# Fitting a helical minibinder to a Deefgea DUF4234 protein

A mostly hydrophobic helical surface poses an awkward chemical problem. Nonpolar side chains can be buried against it in many ways, so a binder must define its position through shape and a few well-placed hydrogen bonds. The site on this DUF4234 domain-containing protein from Deefgea was of that kind, with phenylalanine, leucine and methionine interspersed with small polar residues.

Target sequence: MDRKEIITLMKSQSTWRLYFFSMFSLGIYTAYYIQQQSQKLAQIPNMPPISSNFINSTIAAYGLGAAFTVASFFVPPEHTINLTSTAFALISNVMALLWAFQMRQRLNTRLELSPKYADWFHGGWTFLFTALYINYKINQLHADQDLGIAS

Starting 94-residue minibinder: MIEELRKIYKELEKEVEKRKGKMSEIQKYFAERLLQKLKNTIDQLEKLVKLAEKEKGKPNYKPLIILIHAFLIHILYLIFQLIFFLIIIEKINN

Predicted structure:
Amino acid sequence: MDRKEIITLMKSQSTWRLYFFSMFSLGIYTAYYIQQQSQKLAQIPNMPPISSNFINSTIAAYGLGAAFTVASFFVPPEHTINLTSTAFALISNVMALLWAFQMRQRLNTRLELSPKYADWFHGGWTFLFTALYINYKINQLHADQDLGIAS
Amino acid sequence: MIEELRKIYKELEKEVEKRKGKMSEIQKYFAERLLQKLKNTIDQLEKLVKLAEKEKGKPNYKPLIILIHAFLIHILYLIFQLIFFLIIIEKINN
């Protein structure tokens, strides 16, 4: 599987669409995106897969976070449910961060991306924007190959 | 950073207050709970940043920075959720 095929496989959606649907779904759409992109990653030959246990735990954290967030609107602000919803949201964000660095490592290595050519997944942006940056960078790489210049 | 987040909170609180007269009771409740969640999360982040400053150079510093980042992502999510809620309410009521 060559570079162009990998980038085309990993291309998903507008980063704005990802962000908006994540907000509307209380984060559930981010969990869906993580699952979808991890399943695509597993189709690439000689690519280390992301653990199914990690992906399922991430989905559970996002799901529980959303469920407790909904529940928190039906209880007083000081109720334990509010703390629980925040805790799962934080766990979800940490898991998304870990996922983003796993994607960065795998894609930088497999596509042989380098800081020299400014085409690599940047660690600082990955830390700041997690899944949004991963999607943004995949879109950028896809657009670059569509402009007719080989990578 | 905390100052910027509290400034944004105050602007959002003001924008919600301007629009309360046009909101249904459910819309008012949702807006107020989002504001409250945002304020509480910013307060928790401020405490965490102060703790991280005390722990600078110690082993606990790195986990605290990761947790600060997670809080910041959550706060930005709440801010944009409230902004889009206000935009949607404005369009529905006009």

All structures and effects on binding described here were predicted by computation, and none was measured in a laboratory.

In the starting model, the binder's helix 2 lay against target Phe73 and the loop following it. Helix 3 ran from target Phe127 and Leu128, past Leu90 and Asn93, to a patch around Tyr19 and Met23. Each trial mutated the working design, meaning the best binder so far.

## Helix 3 at the target's Met23 patch

The first trial, His69Leu + Tyr77Lys + Phe80Leu, scored below the starting design. Binder His69 and Tyr77 had hydrogen-bonded to the target backbone at Phe127 and Met23, respectively, while Phe80 rested on target Tyr19 and Met23. The variant could not be placed reliably. Lost hydrogen bonds or a charge beside a nonpolar patch may have hurt, but no single mutation could be blamed.

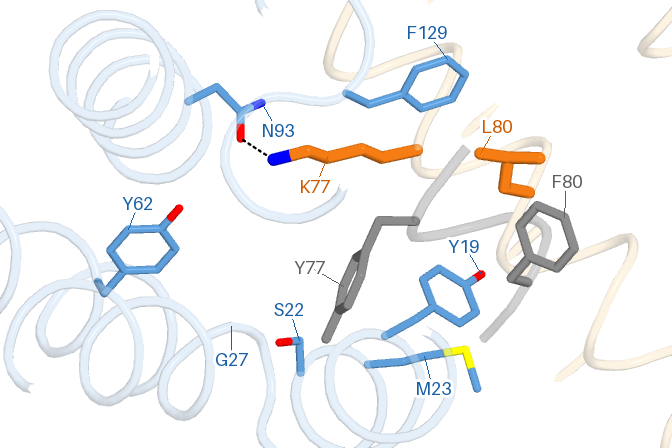
Tyr77Lys and Phe80Leu near target Tyr19, Ser22 and Met23, with old side chains in gray, new ones in orange and target residues in blue. Here and below, any dashes link polar atoms that lie close in one sampled model; the description keeps to bonds found in a majority of the models.

Phe80Tyr scored level with the starting design and was not kept. Either ring lay against target Tyr19 and Met23, and the added hydroxyl apparently found nothing useful to do.

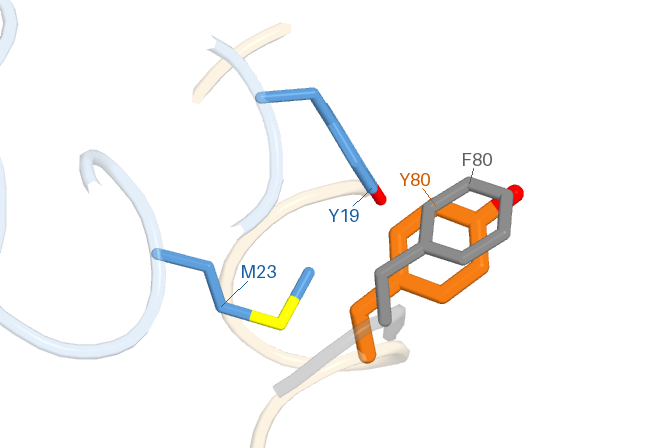
Phe80Tyr beside target Tyr19 and Met23.

## Helix 2 and the loop after target Phe73

Arg33Asn left predicted binding essentially unchanged. The arginine had reached across target Phe73 and Pro77, hydrogen-bonding to Asn82 and the backbone of Ser72 and Val75. The shorter asparagine retained only the Phe73 contact, and binder Lys37 came off that ring. Perhaps in compensation, binder Tyr29 bonded to the target's Val75 backbone and binder Leu34 met Phe73. Arginine stayed.

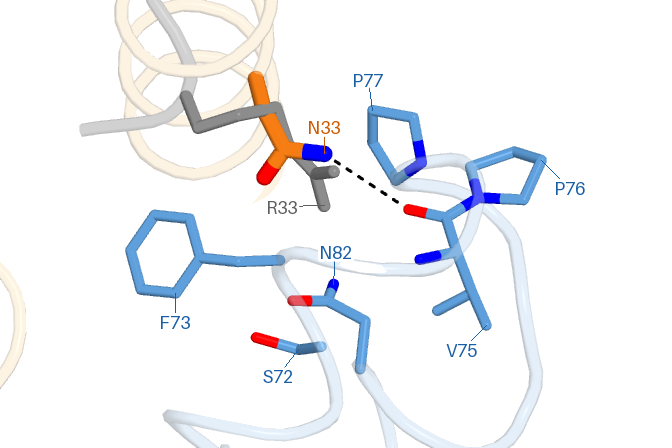
Arg33Asn among target Ser72, Phe73, Val75, Pro77 and Asn82.

Arg33Lys gave a poorer predicted binder, with no dependable pose. Lysine preserved the charge but lacked the branched guanidinium group that can bridge several acceptors. Since asparagine had been tolerated, however, losing that group was not a sufficient explanation.

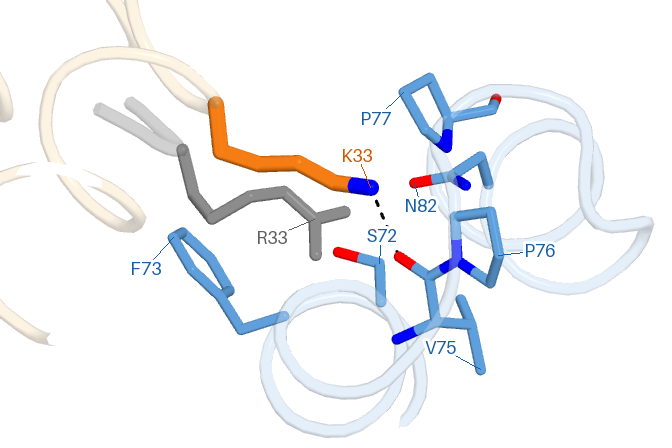
Arg33Lys with target Ser72, Phe73, Val75 and Asn82.

Gln44Leu made no appreciable difference to the prediction and was set aside. Farther along helix 2, the glutamine had only grazed target Leu83 and Thr86, so there was probably little to lose. The variant's placement was too uncertain to show what leucine did.

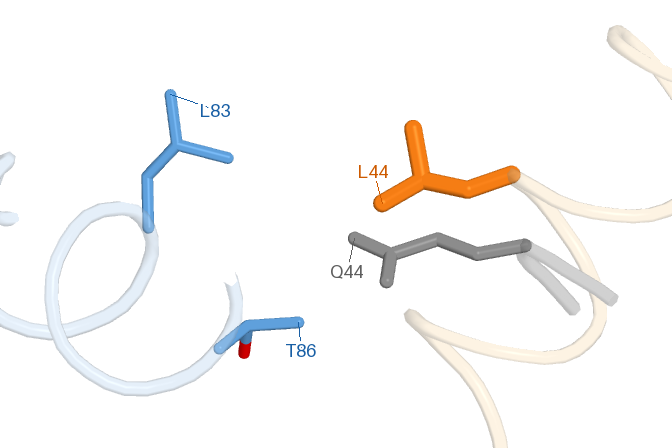
Gln44Leu near target Leu83 and Thr86.

Arg33Lys + Ile73Pro + Phe80Asn scored about the same as the starting design, which remained the working design. Binder Lys33 touched target Phe73 and bonded to the Val75 backbone, preserving part of arginine's network. On helix 3, Pro73 met target Asn93 as isoleucine had, Asn80 hydrogen-bonded to target Tyr19 while staying against Met23, and Phe84 gained contact with target Phe24. These new interactions may have offset the cost seen with lysine alone.

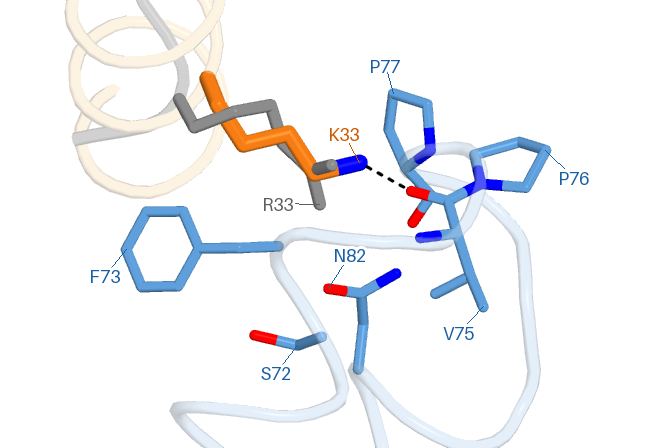
Arg33Lys from the triple mutant, beside target Phe73, Val75 and Asn82.

## The middle of helix 3

Tyr77Met produced a large predicted gain and was carried forward. Tyrosine had lain against target Met23 and Leu26 and bonded to the Met23 backbone. Methionine kept the nonpolar contact with Met23, while binder Gln81, one turn along, now touched that residue and supplied the backbone hydrogen bond. The slimmer, flexible side chain plausibly let the helix settle so that its neighbour could take over the polar role.

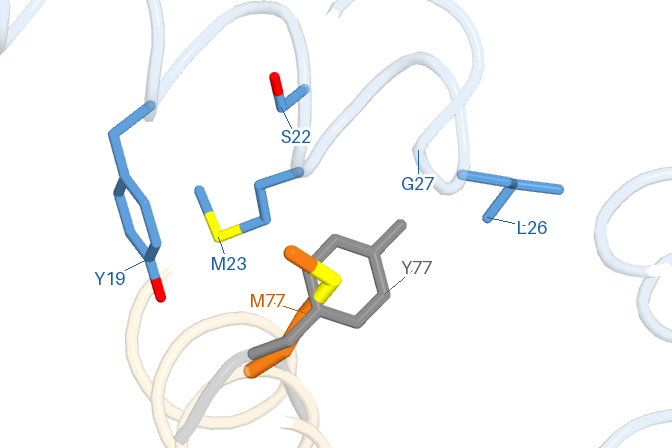
Tyr77Met against target Tyr19, Ser22, Met23 and Leu26.

On this new background, Ile73Pro scored far below the working design. Proline still touched target Asn93, and binder Phe80 picked up contact with target Met23, so the contacts did not explain the loss. Proline lacks a backbone amide hydrogen and tends to distort helices. Yet it had been tolerated in the earlier triple mutant, suggesting that its cost depended on the surrounding sequence.

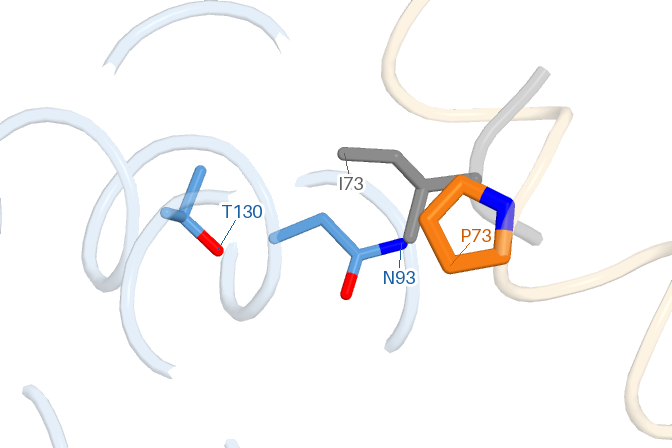
Ile73Pro near target Asn93 and Thr130.

Phe71Met made a better predicted binder, which became the working design. The ring had contacted target Leu90, whereas methionine reached both Leu90 and Thr86, a turn apart on the same helix. An unbranched chain may have followed that surface more easily.

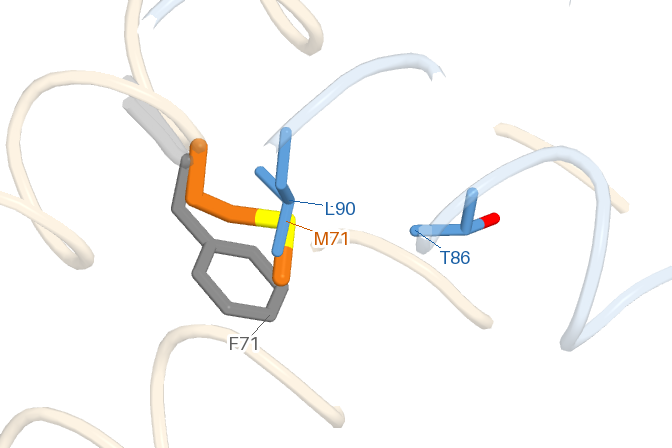
Phe71Met alongside target Thr86 and Leu90.

Tyr29Phe + Phe30Pro + Ala70Gln brought a large predicted loss, and no trustworthy pose emerged. Binder Tyr29 and Phe30 had both leaned on target Phe73, with the tyrosine also bonding to its backbone. Binder Ala70 had sat against target Leu90, its own backbone bonded to Asn93. The missing hydroxyl, a proline in helix 2 and crowding where helix 3 approached closely were all possible causes that this trial could not separate.

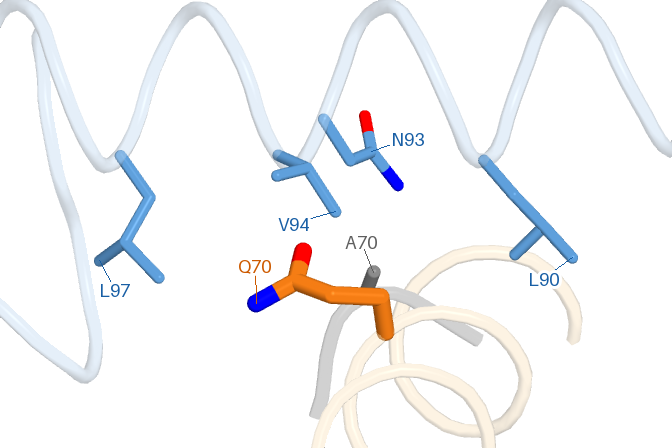
Ala70Gln among target Leu90, Asn93, Val94 and Leu97.

With His74Lys, the design became a much poorer predicted binder. Histidine had rested on target Ala89, while the lysine variant had no well-defined placement. A long, charged side chain was probably hard to accommodate opposite a small nonpolar residue.

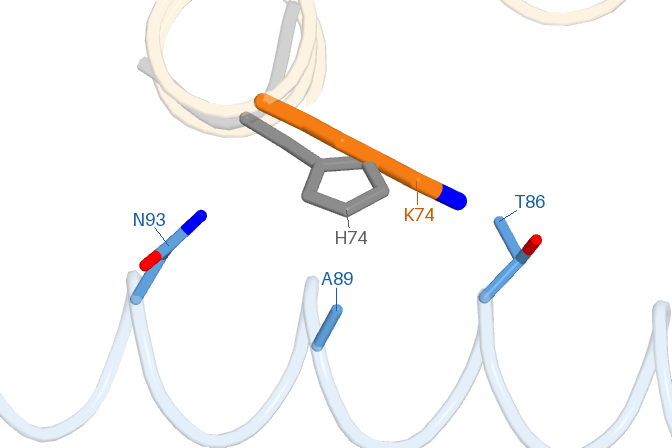
His74Lys facing target Thr86, Ala89 and Asn93.

## Around target Phe73 and the interface margins

Arg33Lys + Ile66Leu + Leu76Phe scored below the working design. Binder position 66 still contacted target Val94, and position 76 still only brushed target Tyr19. Lysine again held target Phe73 and the Val75 backbone without reproducing arginine's wider network, and binder His69 lost a hydrogen bond to the target's Leu128 backbone. Either polar change might have contributed.

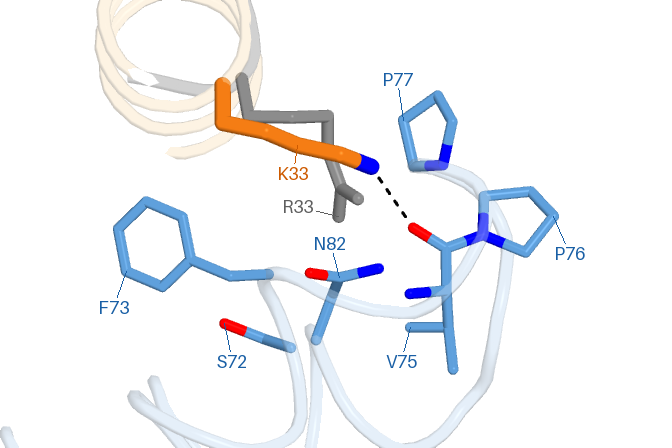
Arg33Lys near target Ser72, Phe73, Val75, Pro77 and Asn82.

Phe30Val + Val49Ile + Leu78Gln scored above the working design, and all three mutations were kept. At binder position 30, valine scarcely reached target Phe73, against which the original ring had packed. Position 49 in helix 2 and position 78 in helix 3 made no persistent target contact before or after. The contacts therefore left the gain unexplained; an effect on the binder's own packing was conceivable, but no mutation could take individual credit.

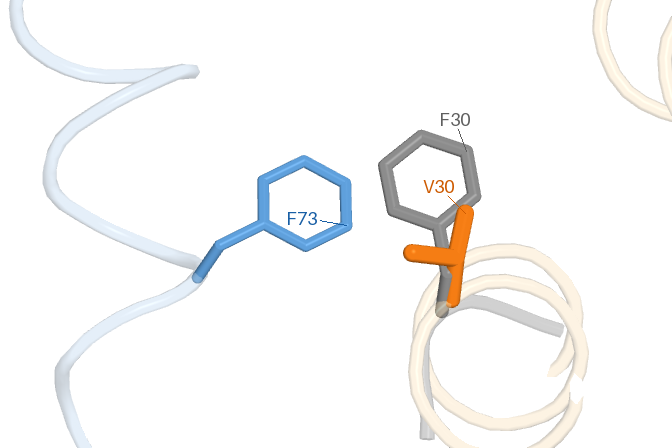
Phe30Val beside target Phe73.

## Along target Thr86, Ala89 and Leu90

His74Tyr resulted in a predicted loss. The larger ring kept target Ala89 and added Thr86, but the contacts of helix 2 changed as well. Binder Arg33 lost its bond to target Asn82, and binder Lys37 left target Ser72 and Phe73 for a bond to Ser85. Extra bulk on one helix seemed to disturb the other. Both replacements tried for His74 reached farther than histidine, consistent with limited room there.

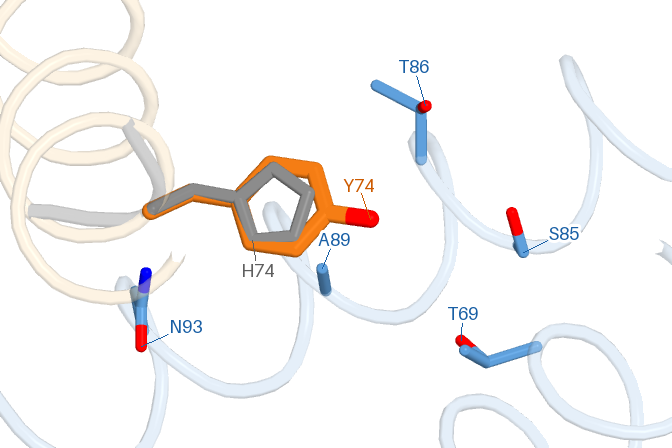
His74Tyr with target Ser85, Thr86, Ala89 and Asn93.

The reversion Met71Phe scored on a par with the working design, so methionine remained. Phenylalanine gave up target Thr86 and retained Leu90, which binder Leu67 now also touched. That contact may have made up the difference, and methionine's earlier advantage appeared to depend on the background.

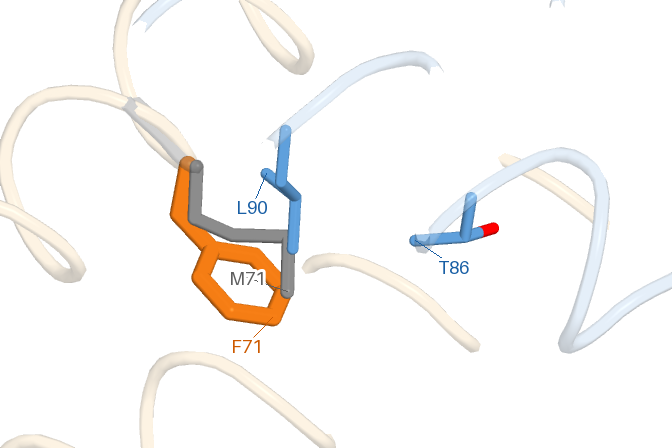
Met71Phe next to target Thr86 and Leu90.

## The polar contacts of helix 2

Tyr29Asp + Arg33Gln + Lys37Leu scored far below the working design and yielded no reliable pose. All three original side chains had flanked target Phe73. Tyr29 had also bonded to its backbone, while Arg33 and Lys37 each bonded to target Ser72 and Asn82. Removing an aromatic ring and both positive charges, while adding a negative one, probably dismantled this cluster, although the individual effects were not resolved.

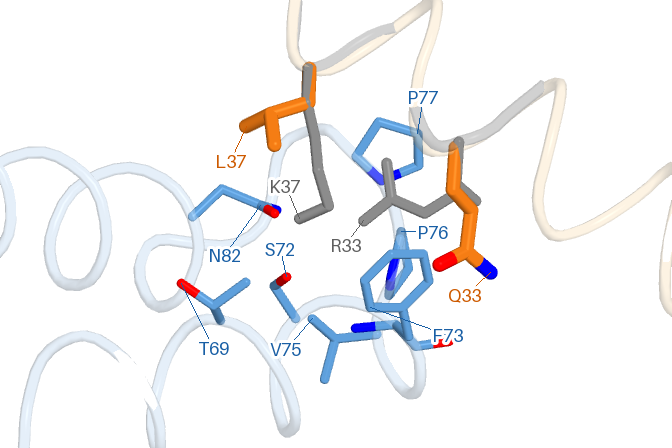
Arg33Gln and Lys37Leu, with the variant laid onto the working design's pose, near target Ser72, Phe73, Pro77 and Asn82.

## The whole interface

The best design carried Phe30Val + Val49Ile + Phe71Met + Tyr77Met + Leu78Gln. It was a far better predicted binder than the start, and its interface was modelled with confidence.

Final sequence: MIEELRKIYKELEKEVEKRKGKMSEIQKYVAERLLQKLKNTIDQLEKLIKLAEKEKGKPNYKPLIILIHAMLIHILMQIFQLIFFLIIIEKINN

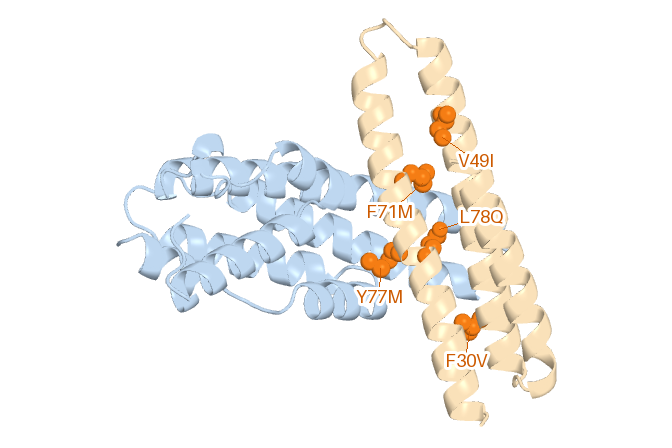
The final complex, with the target in pale blue, the binder in pale orange and side chains that differ from the start as orange spheres.

On helix 2, the predictions favored side chains that combined packing with hydrogen bonding. Binder Tyr29, Arg33 and Lys37 did both around target Ser72, Phe73 and Asn82, supported by Leu34 on target Phe73 and Gln36 on target Pro77. Position 33 tolerated asparagine, and position 30 did not need a ring.

On helix 3, the clearest preference was for flexible, nonpolar Met77 against target Tyr19, Ser22 and Met23, with binder Gln81 bonding to the backbone there. Binder Phe80, Phe84 and Ile88 covered the adjoining hydrophobic patch, although the latter two were never varied. The favored middle of the helix kept small Ala70, nonpolar Ile73 and compact His74, with methionine or phenylalanine at 71, while His69 held the target backbone at Phe127 and Leu128.

The predictions argued against lysine or tyrosine at binder position 74, lysine at 33, and replacing the hydrogen-bonding residues of helix 2 together. Proline within either contact helix was risky, and an added local contact was no guarantee of a predicted gain when hydrogen bonds elsewhere were lost.